The target is a PF14277 domain protein from Oscillospiraceae.

Target sequence: MEYDSFSEGIELGGLRTKNEIKILIGYLLSRLDTPLTREQLDEVICGEELANYFEMSQALSELADNGNVIIKENELIITDKGKKNSETLEHDIPFTVREKAFNAAVRLQTRLRRERENKIQIDRVEKGCNVTLSVVDADDEIMSVKLFVADYDQALAVKERFLEDPVRVYSNIVALLLA

Starting binder sequence: SVEDELKELYEDLAEYALEYKGNEEEVVLAKPVYKEIMRVLKNPENVNWDIALKILKSAIEYFEKKGVGEEFLEVLKEVYKEAKKLVKEYKKEQ

This is the structural model for those sequences.
Amino acid sequence: MEYDSFSEGIELGGLRTKNEIKILIGYLLSRLDTPLTREQLDEVICGEELANYFEMSQALSELADNGNVIIKENELIITDKGKKNSETLEHDIPFTVREKAFNAAVRLQTRLRRERENKIQIDRVEKGCNVTLSVVDADDEIMSVKLFVADYDQALAVKERFLEDPVRVYSNIVALLLA
Amino acid sequence: SVEDELKELYEDLAEYALEYKGNEEEVVLAKPVYKEIMRVLKNPENVNWDIALKILKSAIEYFEKKGVGEEFLEVLKEVYKEAKKLVKEYKKEQ
């Protein structure tokens, strides 16, 4: 059996390029406050030209197979094992690569948050505000709700509560109406 | 439109990748390429075309590194060349 096919974790050596990619993924997942999705990881790594896409895909699969990462509903969650391995090994990749990847991920997550906030429209009207909330699933708009509120502070409260979990809001409304 | 031409180009590549026959290693490498093409075709209006091009280039580099799939590699190179041209035109229209 070849060592390279059965790496148990993040190691250096014959899988050096793939091991470097594993270390970088672990670094990102350990340091970011918000979990990355698979698509976000792809955009960071490929967009900054930090690794070959297909090698990155294999590295991620191996991290999942050996218990360093859990893939749950397209979110990439680092395990305690993965955190420890990442902390031990992160200095084995250049600081400039780590910094470039981290900054790109932060920029991406900031942009995506802004795009989610644009699913909410607050319009001032004669006696208050109209708040429009939209929920999209699988490219289809599954709910659009327009609410009148008495002032802008109430509109902001509605916006903030909706953004906590838009799908939960949809699900609760459906449950109430079908009850 | 330029977006429609990109979509057609990817549809042609998807058909080729789906029908591609080769040894076990070539088929394993072709599957992720087909999957990426279908991801692009599912929602082409929301595709980050710069990333899509980098992924196509990655596929070319990966087949070259493995030294297999010469016929598929030639198709990938022609598609990449045309896609790069179309993406450049698409960005001008933005």
């Amino acid at each position: 059996m070849e060592y390279d096919s059965f790496s148990e974790g993040i190691e250096l050596g014959g899988l050096r390029t793939k091991n470097e990619i594993k270390i970088l993924i672990g670094y990102l997942l350990s340091r970011l406050d918000t979990p990355l999705t698979r698509e976000q990881l792809d955009e960071v790594i490929c967009g900054e030209e930090l690794a070959n896409y297909f090698e990155m895909s294999q590295a991620l699969s191996e991290l999942a197979d050996n218990g360093n990462v859990i893939i749950k509903e397209n979110e990439l969650i680092i395990t305690d094992k993965g955190k420890k391995n990442s902390e031990t090994l992160e200095h084995d990749i250049p600081f400039t690569v780590r910094e470039k990847a981290f900054n790109a991920a932060v920029r991406l997550q900031t942009r995506l948050r802004r795009e989610r906030e644009n699913k909410i429209q607050i319009d001032r009207v004669e006696k208050g505000c109209n708040v429009t909330l939209s929920v999209v699933d699988a490219d289809d708009e599954i709910m659009s709700v327009k609410l009148f509120v008495a002032d802008y502070d109430q509109a902001l409260a509605v916006k903030e509560r909706f953004l906590e979990d838009p799908v939960r809001v949809y699900s609760n409304i459906v449950a109430l109406l079908l009850a | 439109s330029v977006e429609d031409e990109l979509k057609e180009l990817y549809e042609d590549l998807a058909e080729y990748a789906l029908e591609y026959k080769g040894n076990e290693e070539e088929v394993v490498l072709a599957k992720p390429v087909y999957k990426e093409i279908m991801r692009v075709l599912k929602n082409p209006e929301n595709v980050n075309w710069d990333i899509a091009l980098k992924i196509l280039k990655s596929a070319i580099e990966y087949f070259e590194k493995k030294g297999v799939g010469e016929e598929f590699l030639e198709v990938l190179k022609e598609v990449y060349k045309e896609a790069k041209k179309l993406v450049k035109e698409y960005k001008k229209e933005q």

Every structure and effect described here comes from computational prediction, and none has been measured.

## Trial 1: I51L

The first change is I51L, in the binder's third helix, and predicted binding is much weaker than for the starting design. Ile51 rests against the target's Glu43 and Cys46, but with leucine the binder cannot be placed reliably. The two side chains are equally large and similarly hydrophobic, so the fit probably depends on isoleucine's shape, with its branch close to the backbone.

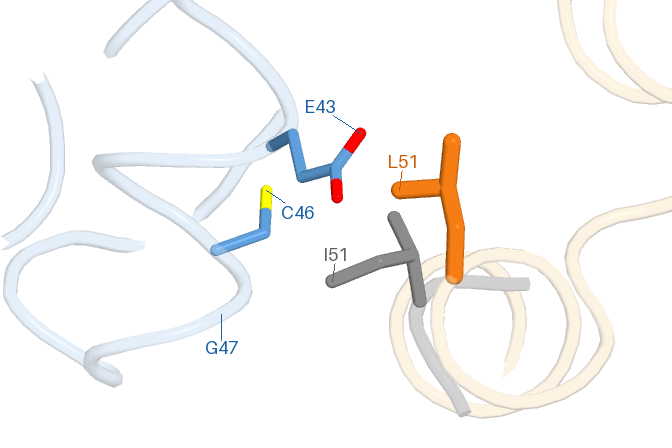
I51L laid onto the earlier pose beside the target's Glu43, Cys46 and Gly47, with the old side chain gray, the new one orange and target residues blue. These views use one predicted model apiece and draw its polar contacts as dashes; some don't hold up in repeat predictions, and the text doesn't count them.

## Trial 2: L29K

With L29K, in the second helix, the design is expected to be a much weaker binder. Leu29 has no consistent contact with the target, yet the lysine variant has no dependable docking position. The contacts do not explain this; perhaps a charged side chain disturbs the binder's own packing.

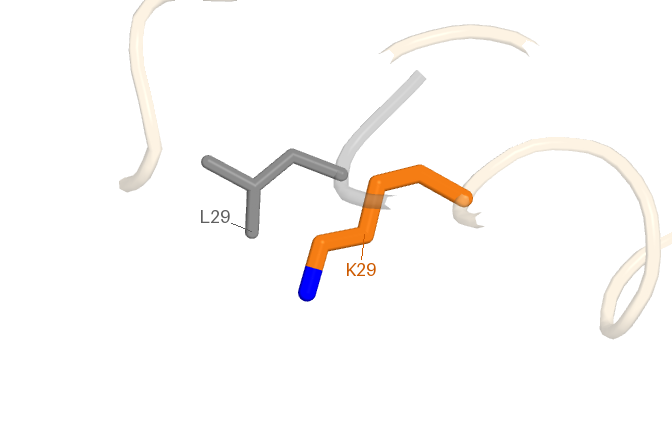
L29K in close-up, with no target residue near enough to draw.

## Trial 3: S58L

Predicted binding is weaker after S58L, in the third helix. Ser58 lies against the target's Tyr53 and Phe54, and is hydrogen-bonded through backbone atoms to the target's Asn52 and Tyr53. With leucine the binder docks differently, and the new side chain meets the target's Phe54 and Glu55 without those bonds. A small polar residue seems to let the helix approach more closely than a bulky one can.

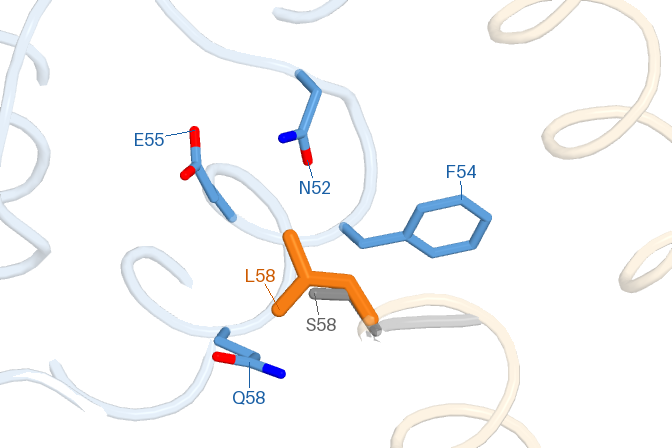
S58L with the old binder laid onto the new pose, beside the target's Asn52, Phe54, Glu55 and Gln58.

## Trial 4: A59L

A59L, one position along the same helix, makes predicted binding much weaker. The methyl group of Ala59 touches the target's Phe54, whereas the leucine variant yields no trustworthy complex. Leucine suits an aromatic partner chemically, so the likely problem is a lack of room.

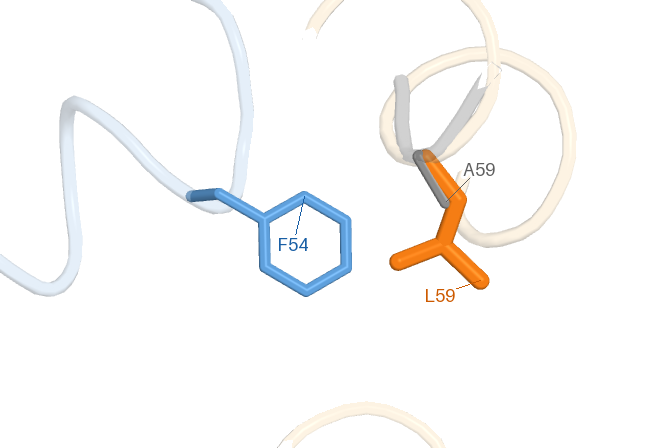
A59L laid onto the earlier pose, next to the target's Phe54.

## Trial 5: N43D

The design carrying N43D, in the loop between the second and third helices, is expected to be a stronger binder. Neither asparagine nor aspartate keeps a contact with the target here, although elsewhere the binder's Lys54 gains a hydrogen bond to the backbone of the target's Gly47. The effect is presumably indirect, perhaps through the way the loop positions the helices. This becomes the best design so far, and Asp43 is carried forward.

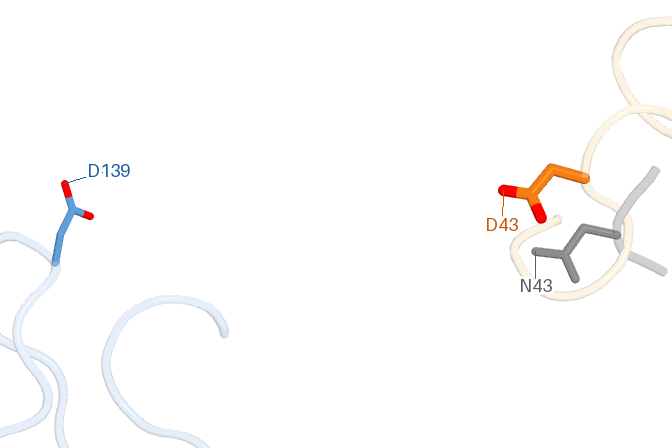
N43D in close-up, shown with the target's Asp139.

## Trial 6: K31Y

K31Y, in the second helix, leaves predicted binding much weaker than for the best design so far. Lys31 makes no lasting contact with the target, and with tyrosine the binder's placement becomes uncertain. Trading a flexible, charged side chain for an aromatic ring may affect the binder itself, but the contacts offer no explanation.

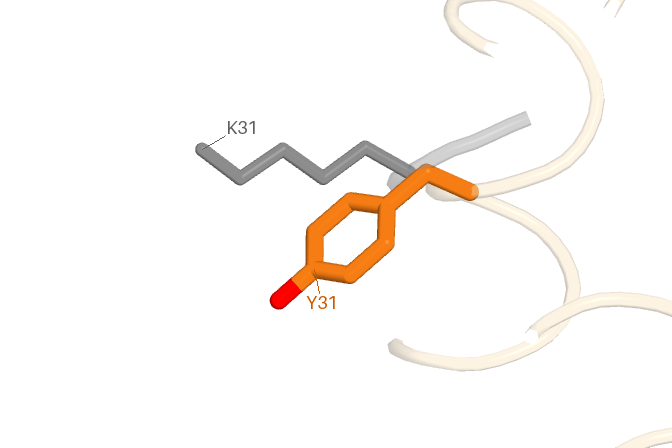
K31Y in close-up, where no target residue is within drawing range.

## Trial 7: P32S

Changing the next residue in that helix, P32S, gives what is expected to be a much weaker binder. Pro32 sits against the target's Phe54, while the serine variant has no reliable pose. Proline rings pair well with aromatic rings and also restrain the backbone, and losing either property could account for the result.

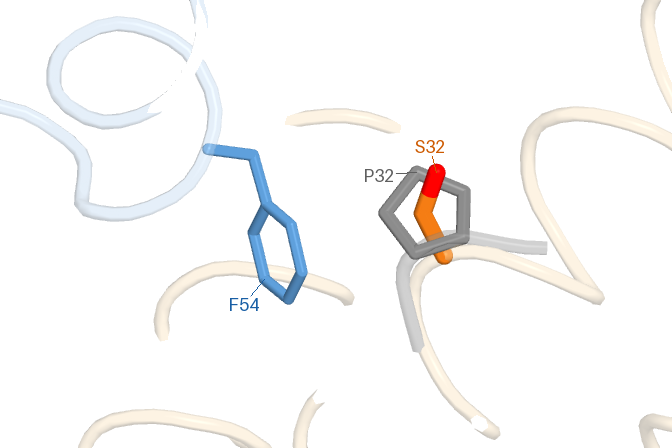
P32S laid onto the earlier pose, beside the target's Phe54.

## Trial 8: I51F

For I51F, in the third helix, predicted binding is much weaker. In the best design so far, Ile51 leans on the target's Glu43; phenylalanine instead meets the target's Asp42 and Tyr53, and the binder shifts. The binder's Lys54 loses both its hydrogen bond to the target's Gly47 and its salt bridge to the target's Glu49.

The binder's Glu36 gains contact with the target's Phe54, while the binder's Arg39 approaches the target's like-charged Arg38. The ring apparently fits only by pulling the helix out of a more favorable position.

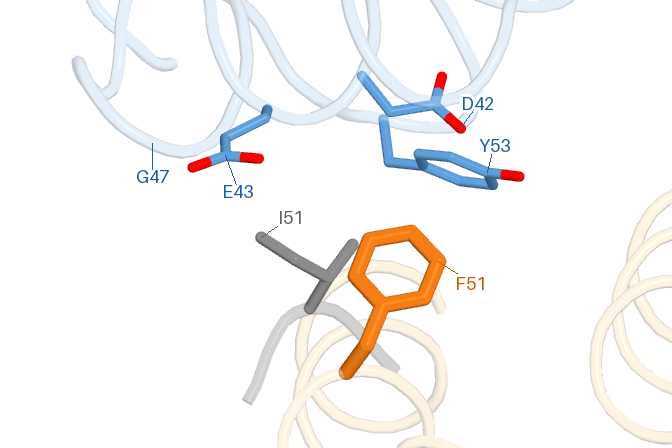
I51F with the target's Asp42, Glu43, Gly47 and Tyr53.

## Trial 9: A59L

A59L returns, now alongside Asp43, and the variant is again expected to be a much weaker binder. Ala59 still touches the target's Phe54, and leucine again leaves the docking unresolved. The same result in both backgrounds supports the idea that space here is tight.

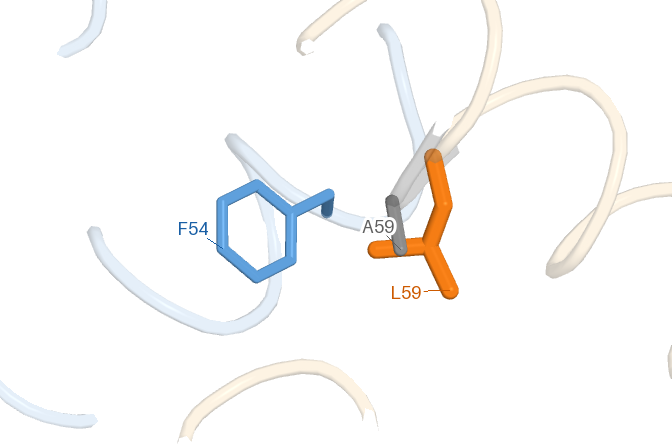
A59L in close-up with the target's Phe54.

## Trial 10: E36Q

Predicted binding becomes much weaker with E36Q, in the second helix. Glu36 is hydrogen-bonded to the target's Tyr53 in the best design so far, but the glutamine variant cannot be docked with confidence. Glutamine is about the same size and can also form hydrogen bonds, so the old contact alone does not explain so large an effect.

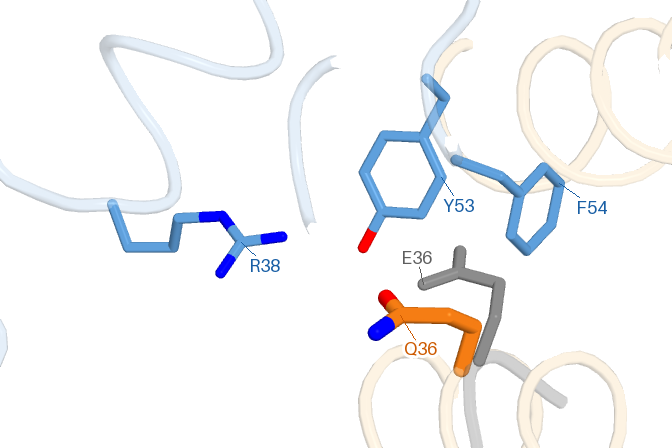
E36Q laid onto the earlier pose, near the target's Arg38, Tyr53 and Phe54.

## Trial 11: S58R

S58R, in the third helix, is expected to produce a much weaker binder. Ser58 nestles against the target's Tyr53 and Phe54, with a backbone hydrogen bond to the target's Asn52. With arginine, no credible arrangement of the complex emerges. Both nonpolar leucine and charged arginine fare worse than serine, which points to size as the shared difficulty.

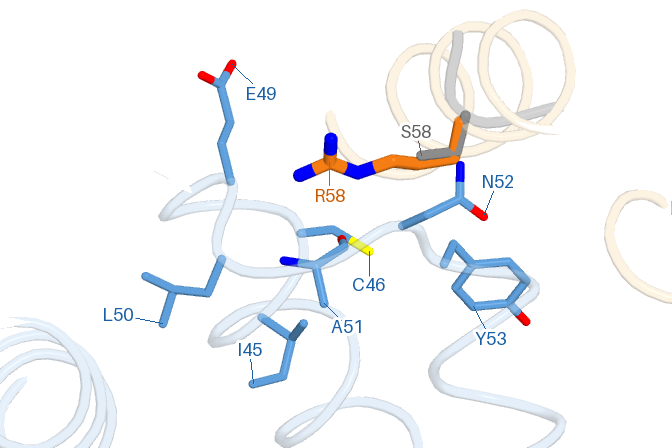
S58R laid onto the earlier pose, among the target's Ile45, Cys46, Glu49, Leu50, Ala51, Asn52 and Tyr53.

## Trial 12: I51Y

With I51Y, also in the third helix, predicted binding is much weaker. Where isoleucine touches the target's Glu43, tyrosine lies against the target's Glu39, Asp42 and Tyr53, and forms a hydrogen bond to that aspartate. The binder moves, its Glu36 gaining a salt bridge to the target's Arg38 and a hydrogen bond to the target's Ser57.

As with phenylalanine, however, the binder's Lys54 lets go of the target's Gly47 and Glu49, and the binder's Arg39 nears the target's Arg38. The new polar contacts seem unable to make up for displacing the helix.

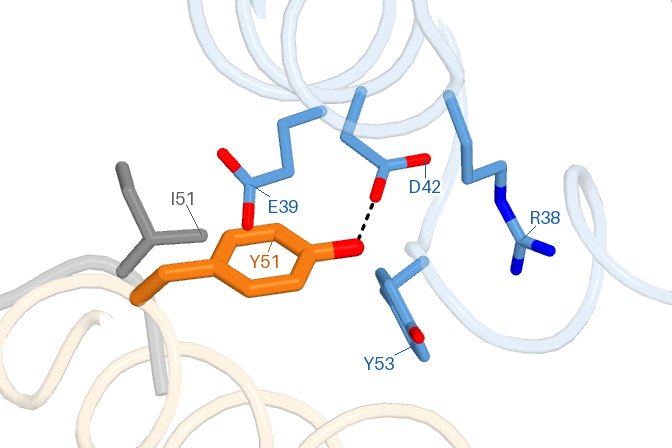
I51Y with the old binder laid onto the new pose, beside the target's Arg38, Glu39, Asp42 and Tyr53.

## Trial 13: I55V

I55V, a turn further along the third helix, is expected to make a much weaker binder. Ile55 fits against the target's Tyr53 and Phe54, whereas valine only grazes the target's Asn52 and Phe54. The pose shifts, taking the binder's Ile51 off the target's Glu43 and breaking the bonds from the binder's Lys54 to the target's Gly47 and Glu49. Valine is just one carbon smaller, which suggests that isoleucine's full reach helps seat the whole helix.

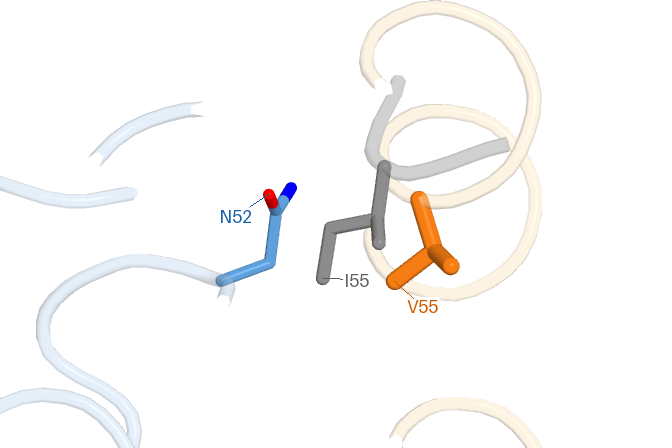
I55V with the old binder laid onto the new pose, near the target's Asn52.

## Trial 14: Y62R

Predicted binding is much weaker for Y62R, later in the third helix. Tyr62 covers the target's Phe54 and Glu55 and forms a hydrogen bond to the target's Gln58. Arginine could in principle pair with that glutamate, but the variant has no well-defined position on the target. A flexible, charged chain is probably a poor substitute for a flat ring with a hydroxyl at its tip.

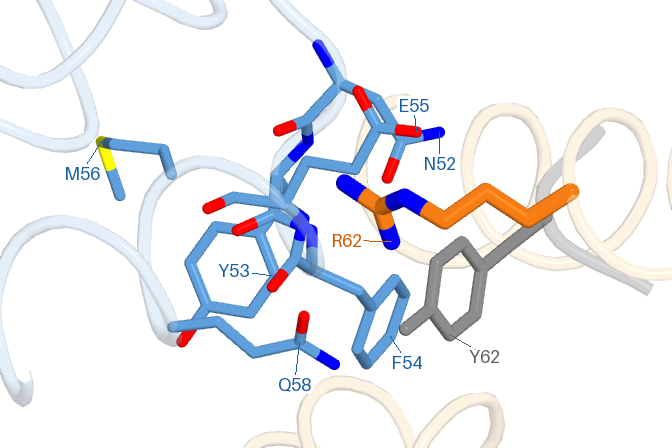
Y62R laid onto the earlier pose, with the target's Asn52, Tyr53, Phe54, Glu55, Met56 and Gln58.

## Trial 15: A59N

The A59N variant, again altered in the third helix, is expected to be a much weaker binder. Ala59 contacts the target's Phe54, and with asparagine the model of the complex is unreliable. Asparagine is polar and leucine is not, but both are larger than alanine, so crowding is the simplest explanation for the two.

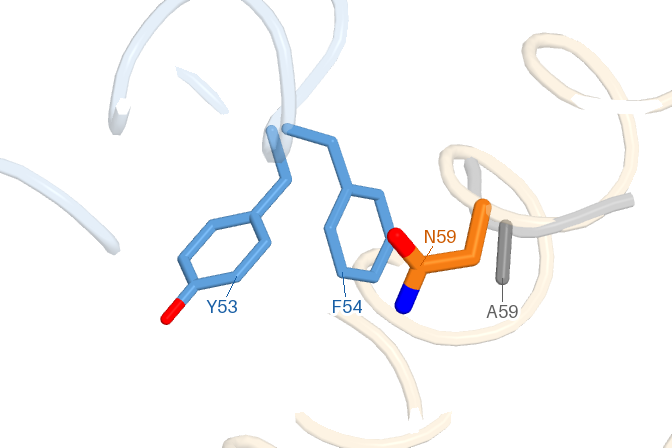
A59N laid onto the earlier pose, beside the target's Tyr53 and Phe54.

## Trial 16: K65H

K65H, toward the end of the third helix, results in weaker predicted binding. Lys65 forms a salt bridge with the target's Glu55, while histidine holds no regular contact with the target. Being shorter and mostly uncharged at neutral pH, histidine likely lacks both the reach and the charge for this pairing.

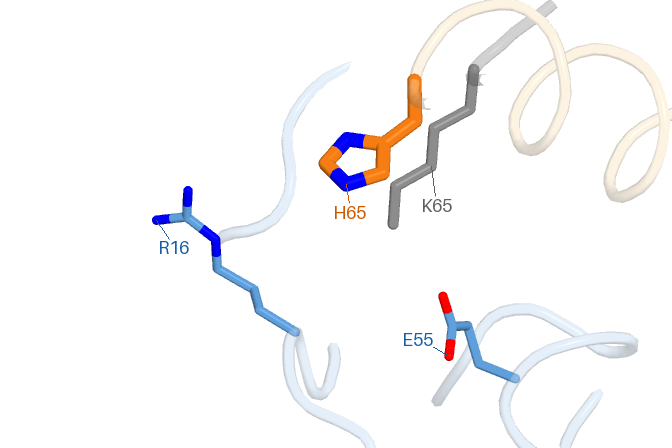
K65H shown with the target's Arg16 and Glu55.

## Trial 17: P32A

After P32A, in the second helix, predicted binding is much weaker. The ring of Pro32 meets the target's Phe54, and alanine, like serine, leaves the binder without a convincing pose. Since a small nonpolar replacement does not work either, proline's ring or its backbone geometry appears to be what matters.

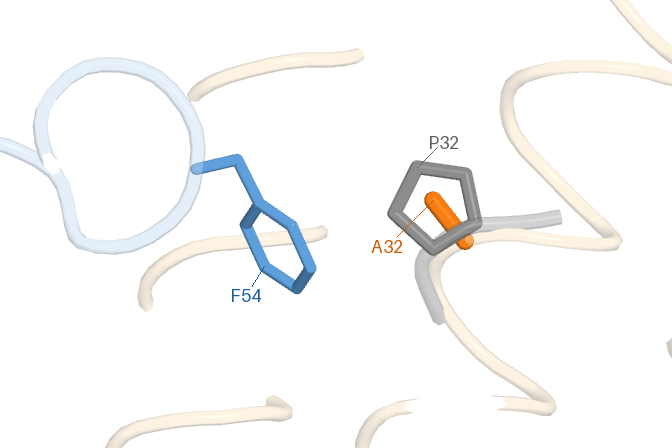
P32A laid onto the earlier pose, next to the target's Phe54.

## Trial 18: E36A

With E36A, in the second helix, the design is expected to be a stronger binder. Glutamate's hydrogen bond to the target's Tyr53 goes, and alanine sits directly against the target's Tyr53 and Phe54. The binder's Lys42 gains a salt bridge to the target's Glu39, and the binder's Arg39 comes to rest against the target's Arg38 despite their like charges.

A short, nonpolar side chain probably lets this helix settle closer to the aromatic rings. That also fits the result with glutamine, which gives up the charge but keeps the bulk. Ala36 is retained.

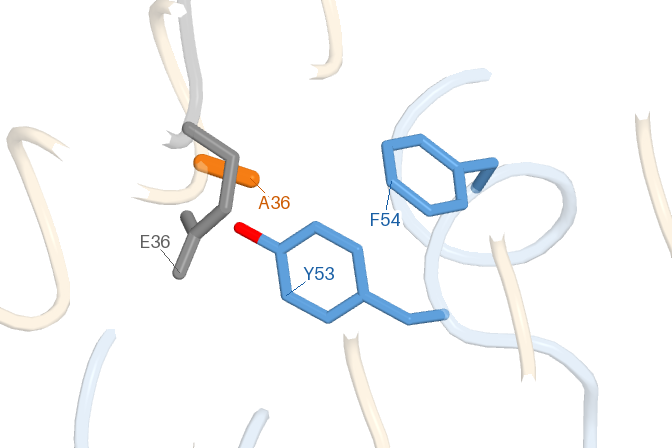
E36A beside the target's Tyr53 and Phe54.

## What the predictions favor

The best design overall combines N43D and E36A. Its interface is modelled with confidence, and it is expected to be a much stronger binder than the starting design.

Final binder sequence: SVEDELKELYEDLAEYALEYKGNEEEVVLAKPVYKAIMRVLKDPENVNWDIALKILKSAIEYFEKKGVGEEFLEVLKEVYKEAKKLVKEYKKEQ

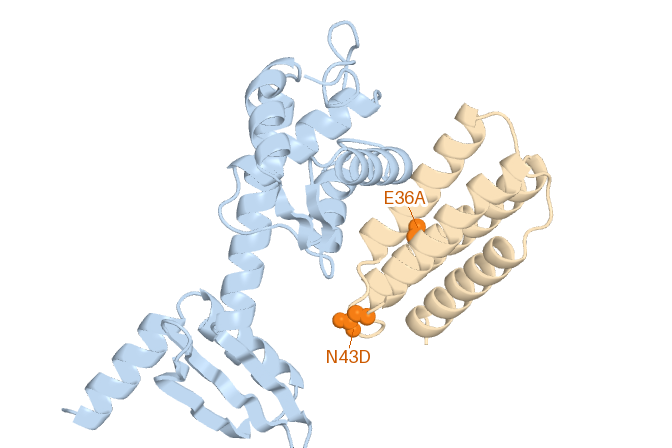
The whole final complex, with the target pale blue, the binder pale orange and the side chains that differ from the start as orange spheres.

The predictions favor a close fit around the target's Tyr53 and Phe54, supplied by the binder's second and third helices. On the binder, that means proline at 32, small side chains at 36, 58 and 59 (alanine, serine and alanine), a full-length isoleucine at 55, and tyrosine at 62, whose hydroxyl reaches the target's Gln58. The binder's Val33 also touches the target's Phe54, though it is never varied. Position 51 favors isoleucine against the target's Glu43 and Cys46.

Around this center, the binder's Lys42, Lys54 and Lys65 pair with the target's Glu39, Glu49 and Glu55, respectively. Only Lys65 is tested directly, and its long, positive side chain is preferred to histidine. Aspartate is favored at loop position 43, apparently for indirect reasons.

The changes to avoid in the binder are added bulk at 58 or 59, glutamine at 36, leucine or an aromatic ring at 51, a shorter side chain at 55, and loss of the ring at 32 or 62. Leu29 and Lys31 also deserve caution, since the replacements tried there greatly weaken predicted binding even though neither residue keeps contact with the target.